Designing a minibinder for a Spiroplasma MarR family regulator

The target is a MarR family winged helix-turn-helix transcriptional regulator from an unclassified Spiroplasma.

Target sequence: MTMINHLDLLYKISQLKEKLYIDLLRKLEIKNLMPVHINILLVIDKIKDKPIIVNVAKELCKSKADTSAVISTLVKKGYITCKVLANDRRSKLLTLTPKAQEIIKKAALIKEQIDSILLNKLNSIEKDMLHSYLLTAGNNLEVALKSDSSLV

Starting minibinder sequence: MEELEELERELEELDDELFEAGERVNDLTIKTIELVAEGDSEAMRRLVKADKAAERAIIYGMAFAEDALDIVRKKMQ

Folding the sequences together gives this model.
């Protein structure tokens, strides 16, 4: 009987998915952007009210410094523009350029293709069950993080 | 001026090389999982940490390249 650690499995799946993501980006001729760069564009597109660096960092669970470094690269490459907010000079509103919107459309197609590959050979009931189990696991982790007394 | 144009090319090459390094880190991480670390929780923990450190190094290297390119290109104007 072989017992695989679930955290190790999740990590391996994440790495395999990242390789497939990179291969598909190359096929769509998206060059010199790592998945982390594209994820930041997707997060900015998702934030509806105030896409500033601190909010992007929160959504990605990354430091503000690391997030700022990635955003700086994206600004220099022409994917993001910044506007200083009149009421808060430390905050810069992040706006996606048309160049970034094309990347986001391609990224959406890639994510749909990867999801289809990931769920291959599962029927609709199995897909729904997998979704439910992943949500449960995520909620368990969120609860544990909010409850300091349960962590060692 | 010719030296500035050469420096611009070298910085562009560095950006390309960092992207390729990121691809290679991902490939070698998968190989390390499959050949050695799979089934060894401590090795997997160490590998995850190393992978995240490599990603950060590449991200900051690319940020350097883009900042330096901006400086050089403005001087060439």
């Amino acid at each position: 009987m072989t017992m695989i650690n679930h955290l190790d499995l999740l990590y391996k799946i994440s790495q395999l998915k990242e390789k497939l993501y990179i291969d598909l980006l190359r096929k769509l001729e998206i060059k010199n952007l790592m998945p982390v760069h594209i994820n930041i564009l997707l997060v900015i597109d998702k934030i509806k009210d105030k896409p500033i660096i601190v909010n992007v960092a929160k959504e990605l669970c990354k430091s503000k410094a690391d997030t700022s470094a990635v955003i700086s690269t994206l600004v220099k490459k022409g994917y993001i523009t910044c506007k200083v907010l009149a009421n808060d000079r430390r905050s810069k509103l992040l706006t996606l350029t048309p160049k970034a919107q094309e990347i986001i459309k391609k990224a959406a197609l890639i994510k749909e293709q990867i999801d289809s590959i990931l769920l291959n050979k599962l029927n609709s009931i199995e897909k729904d069950m997998l979704h439910s189990y992943l949500l449960t696991a995520g909620n368990n982790l969120e609860v544990a993080l909010k409850s300091d007394s349960s962590l060692v | 001026m010719e030296e500035l144009e050469e420096l611009e090319r070298e910085l562009e090459e560095l950006d390309d090389e960092l992207f390729e390094a990121g691809e290679r880190v991902n490939d070698l991480t998968i190989k390390t999982i499959e050949l050695v670390a799979e089934g060894d929780s401590e090795a997997m923990r160490r590998l995850v940490k190393a992978d995240k450190a490599a990603e950060r190094a590449i991200i900051y290297g690319m940020a350097f390249a883009e900042d330096a390119l901006d400086i050089v290109r403005k001087k060439m104007q």

All structures and binding outcomes here are computed predictions, not measurements.

Trial 1 makes two substitutions in the binder's first helix, G to W at position 22 and E to V at position 23. The predicted binding call against the starting design is a gain. G22 has no steady contact, whereas W22 lies against target M34. V23 gives up a salt bridge to target R26 and only grazes that residue and target I22, while binder E20 takes over the bridge. Neither substitution can be credited alone. Both carry forward into the reference, the best design so far, from which each new trial starts.

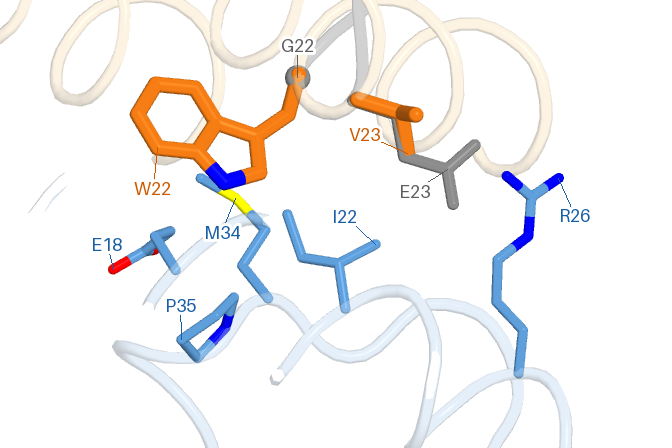
G to W at position 22 and E to V at position 23 near target I22, R26 and M34, with old side chains gray, new ones orange and target residues blue. Here and below, any dashes link polar atoms that lie close in one sampled model; some don't hold up in repeat predictions, and the text doesn't count them.

Trial 2 changes I to A at position 33, in the first helix. Modelled against the target, this variant loses affinity. I33 rests on target Y11 and K12, and alanine seems too short to reach them. Binder N26 also loses its hydrogen bonds to target Q15. The reference keeps I33.

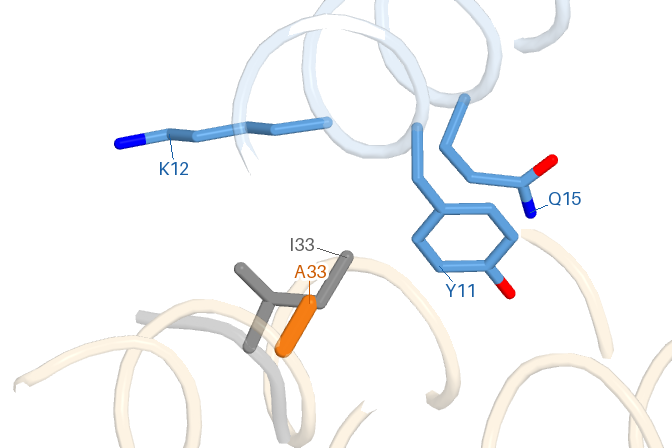
I to A at position 33, beside target Y11, K12 and Q15.

Trial 3 changes E to D at position 66, in the second helix. Swapped into the reference, it leaves predicted binding about the same. The shorter acid still touches target T73, K76 and K77, keeps the salt bridge to the last, and adds a hydrogen bond to the threonine. The two acids appear to do much the same job, and E66 stays.

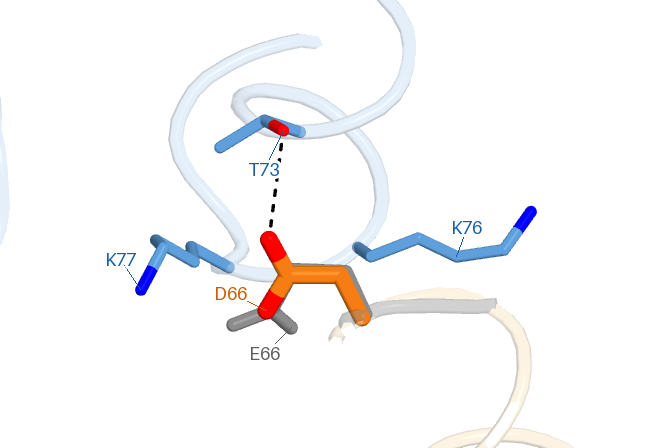
E to D at position 66, with target T73, K76 and K77.

Trial 4 combines D to Y at position 15, V to F at position 48, I to L at position 59 and E to M at position 66. The expectation is that this set strengthens binding. Y15 and M66 each trade a salt bridge with target K77 for packing against it, and Y15 hydrogen-bonds to the backbone of target N32. Lysine's long hydrocarbon stem may suit such partners. In the second helix, F48 and L59 touch the same target residues as their predecessors. The gain belongs to the group, and all four enter the reference.

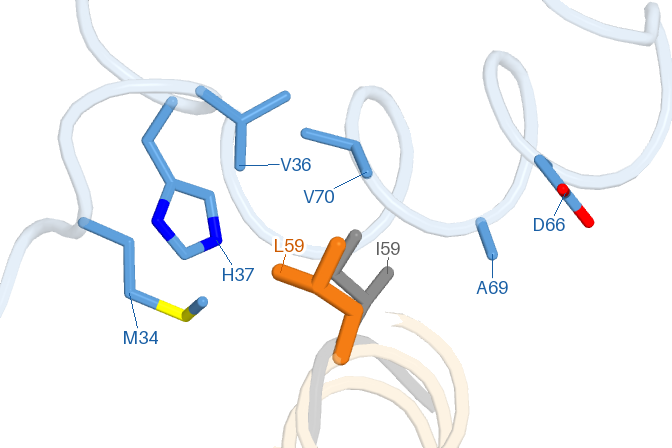
I to L at position 59, among target M34, V36 and V70.

Trial 5 changes W back to G at position 22. The computed call is a gain in binding. Glycine only brushes target M34, where the tryptophan was resting, but binder V23 now settles against target I22 and binder N26 against target E18. The large ring may have kept its neighbors from seating well. G22 goes into the reference.

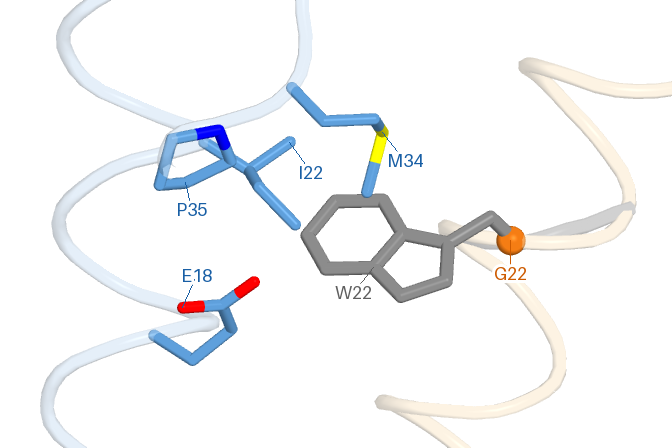
W to G at position 22, near target E18, I22 and M34.

Trial 6 changes I to Y at position 33. This variant shows a loss in predicted affinity. Tyrosine keeps the contact with target K12 but loses target Y11, and binder S41 drops its hydrogen bond to target D8. With alanine also faring worse, the site probably rewards isoleucine's particular size and shape. I33 stays.

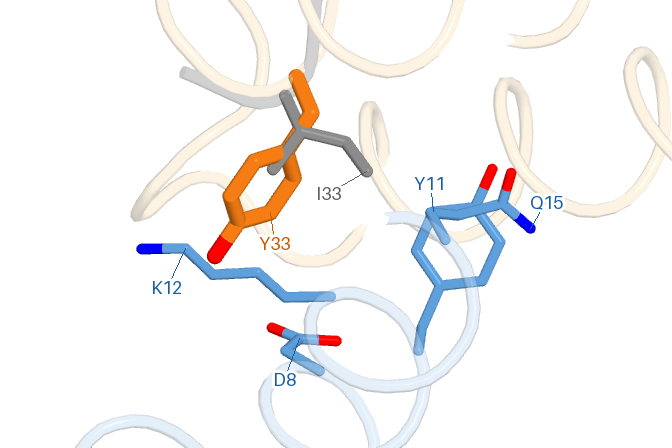
I to Y at position 33, with target D8, Y11 and K12.

Trial 7 brings Y to D at position 15, G to A at position 22, L to I at position 59 and M to E at position 66. Placed in the reference, they impair modelled binding. Both salt bridges to target K77 return, and A22 and I59 meet target M34, but the tyrosine's contacts with target N32 and T73 disappear. This hints that packing matters more than charge pairing around target K77, though no substitution is isolated. None is kept.

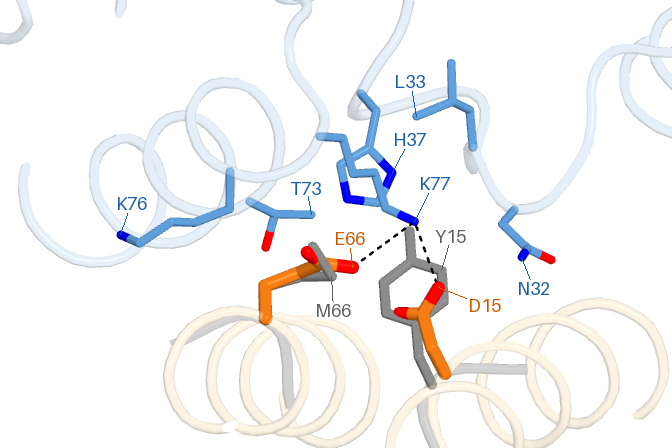
M to E at position 66 and Y to D at position 15, around target N32, T73 and K77.

Trial 8 pairs D to L at position 51 with L to F at position 59, both in the second helix. The prediction is that they weaken binding greatly. The variant cannot be placed reliably on the target, so its contacts are unknown. In the reference, D51 hydrogen-bonds to target Y11 and Q15, which a leucine side chain cannot do, and L59 touches target V36, where a ring might be crowded. Either could be responsible, and both are dropped.

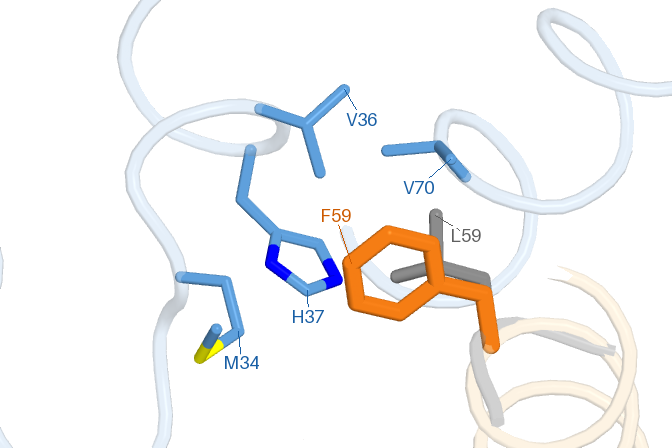
L to F at position 59, with target M34, V36, H37 and V70.

Trial 9 changes F back to V at position 48. The predicted binding call is essentially no change. Both side chains lean on target Y11, so this contact apparently does not need a ring. The reference retains F48.

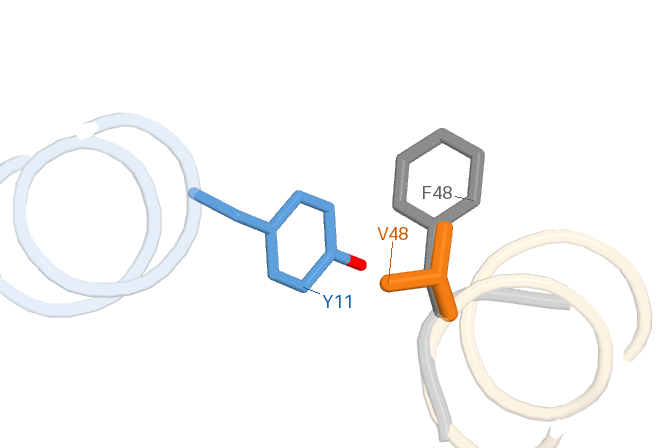
F to V at position 48, next to target Y11.

Trial 10 changes S to P at position 41 and D to E at position 70, toward opposite ends of the second helix. The variant's computed affinity is about level with the reference. Proline gives up serine's hydrogen bond to target D8, which suggests that bond is dispensable, while E70 touches target K76 as D70 does. Neither is adopted.

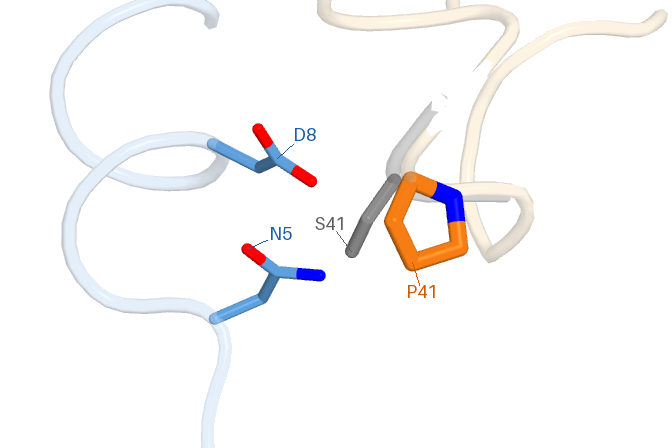
S to P at position 41, near target N5 and D8.

Trial 11 combines Y to G at position 15, N to D at position 26, I to A at position 30 and M to F at position 44. Together they severely impair predicted binding, and no dependable bound structure emerges. Glycine removes the ring that meets target N32, T73 and K77, and alanine trims a side chain lying on target Q15, L16 and K19. D26 would put an acid near target E18, and F44 a ring near target D8. The blame cannot be divided, and the reference stands.

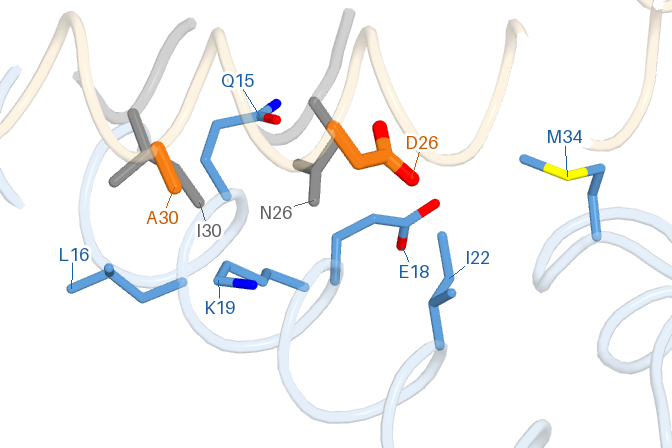
N to D at position 26 and I to A at position 30, with target Q15, L16, E18 and K19.

Trial 12 pairs F to V at position 48 with M to D at position 66. The expectation is that they weaken binding. V48 still touches target Y11 and makes little difference alone, which points to position 66. Aspartate forms a salt bridge to target K77 but loses methionine's packing against that lysine and target T73, apparently a poor trade. Neither carries forward.

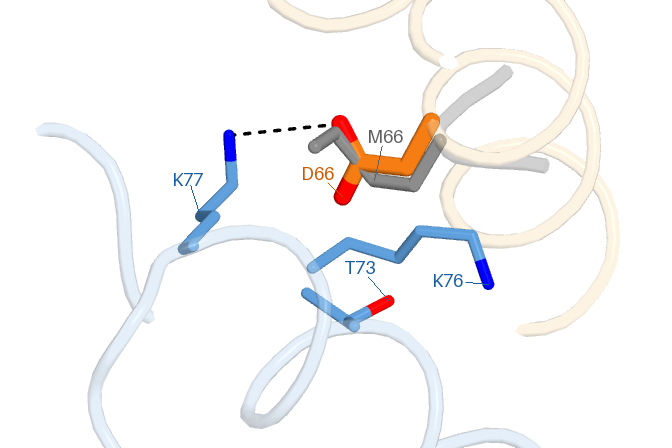
M to D at position 66, beside target T73, K76 and K77.

Trial 13 changes S to P at position 41 and F to Y at position 48. The modelled call is no real change in binding. P41 only skims target N5 and D8, losing serine's hydrogen bond, and Y48 stays against target Y11. Binder D51 loses its hydrogen bond to target Q15 at no evident cost. The reference is unchanged.

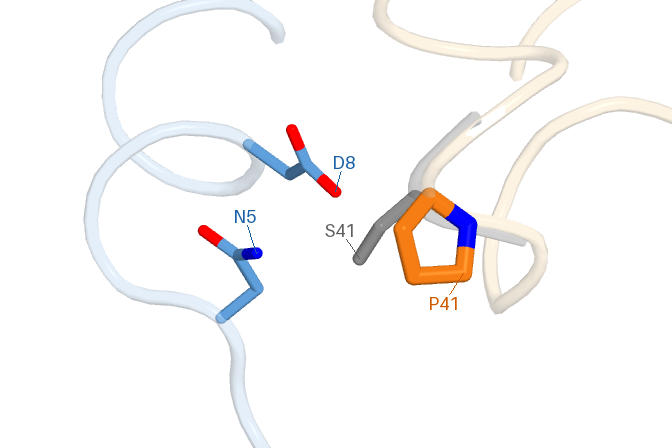
S to P at position 41, with target N5 and D8.

Trial 14 brings N to Y at position 26, S to T at position 41, F to M at position 48 and M to I at position 62. This variant shows a large loss in predicted affinity. Y26 spreads across target Q15, E18, I22 and M34, but lacks asparagine's hydrogen bonds to the target's Q15 side chain and its backbone at Q15 and K19. I62 loses methionine's contact with target H37. Positions 41 and 48 tolerate other substitutions, so 26 and 62 are the likelier causes. All four are discarded.

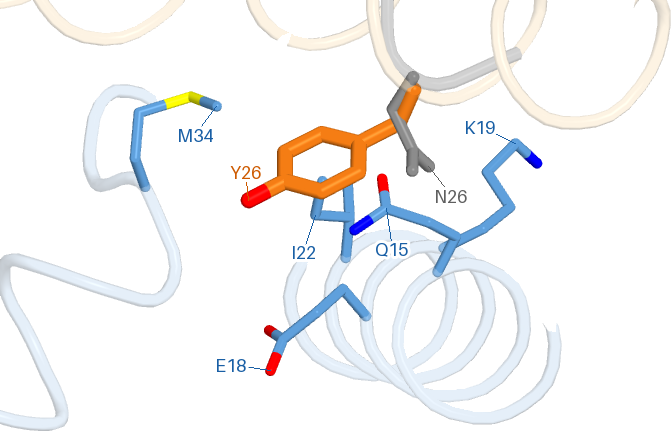
N to Y at position 26, among target Q15, E18, K19, I22 and M34.

Trial 15 changes N to D at position 26 and E to A at position 38, the latter in the loop between the helices. Swapped into the reference, the pair sharply impairs computed binding and leaves the binder's placement uncertain. Aspartate lacks asparagine's hydrogen-bond donor and may be repelled by target E18, while alanine cannot keep the salt bridge to target K12. Every variant that replaces N26 fares far worse, which implicates that position without isolating it. Neither substitution is kept.

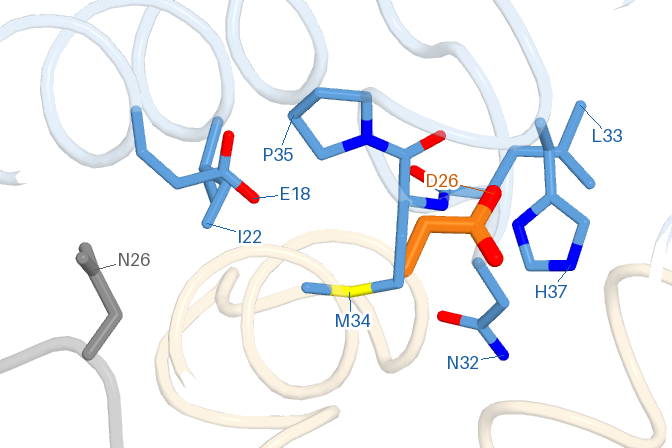
N to D at position 26, with the variant laid onto the reference's pose, near target E18, I22 and M34.

Trial 16 changes F to Y at position 48 alone. The prediction is that binding stays about the same. The ring still meets target Y11, and binder D51 again loses its hydrogen bond to target Q15. The added hydroxyl seems to offer no net benefit, and F48 stays.

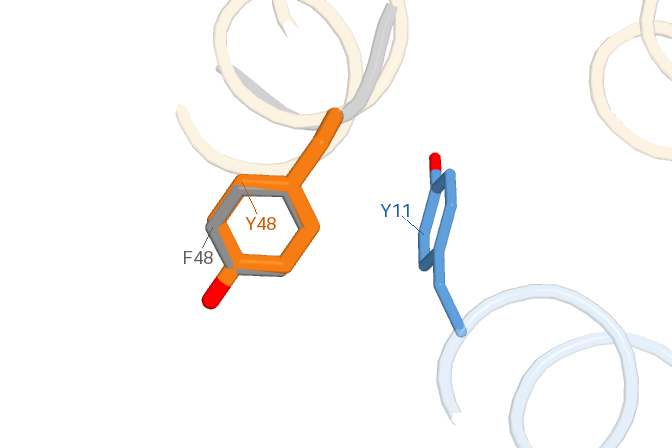
F to Y at position 48, beside target Y11.

Trial 17 changes E to P at position 20 and I to M at position 33. The predicted binding call is a loss. Proline removes the salt bridge to target R26 and may distort the first helix. M33 keeps isoleucine's contacts with target Y11 and K12 and adds target Q15. Proline is a natural suspect, but other replacements for I33 also do worse, so either may contribute. Both are dropped.

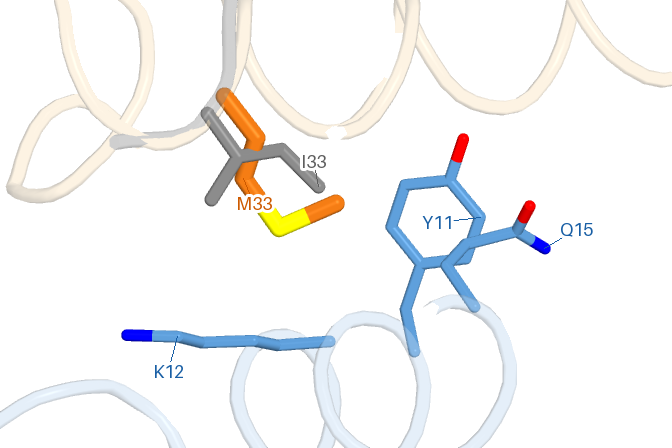
I to M at position 33, with target Y11, K12 and Q15.

The best design overall is the one from trial 5, predicted to bind far better than the start. It carries D to Y at position 15, E to V at position 23, V to F at position 48, I to L at position 59 and E to M at position 66.

Final sequence: MEELEELERELEELYDELFEAGVRVNDLTIKTIELVAEGDSEAMRRLFKADKAAERAILYGMAFAMDALDIVRKKMQ

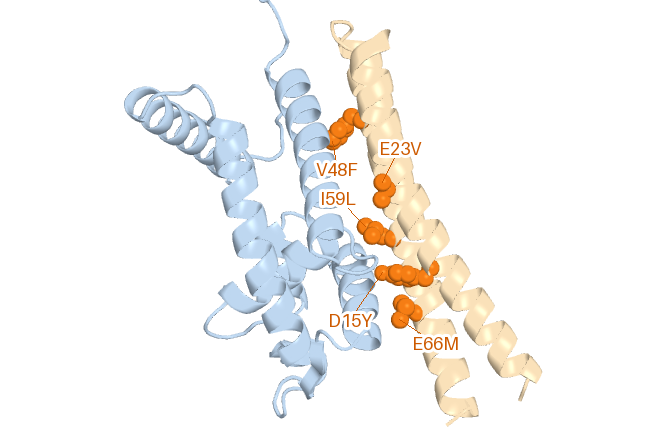
The whole final complex, with the target pale blue, the binder pale orange and side chains that differ from the start as orange spheres.

Along the target helix that runs through Y11, Q15 and K19, the predictions favor a binder with a neutral, hydrogen-bonding amide at position 26 and isoleucine at position 33. Around target N32, T73 and K77, they favor large uncharged side chains, with the evidence clearer for binder M66 than for Y15. Position 22 does best as glycine. The best design also has aliphatic side chains at 23, 30 and 59, methionine at 62, and acids at 20, 38 and 51, though none of these is tested alone. Position 48 accepts valine, phenylalanine or tyrosine, and positions 41 and 70 show some latitude.

The predictions argue against tryptophan at 22, alanine or tyrosine at 33, and an acid at 66, even though it makes a salt bridge. On the evidence of combined substitutions, they also discourage replacing binder N26, putting proline at 20, and pairing leucine at 51 with phenylalanine at 59.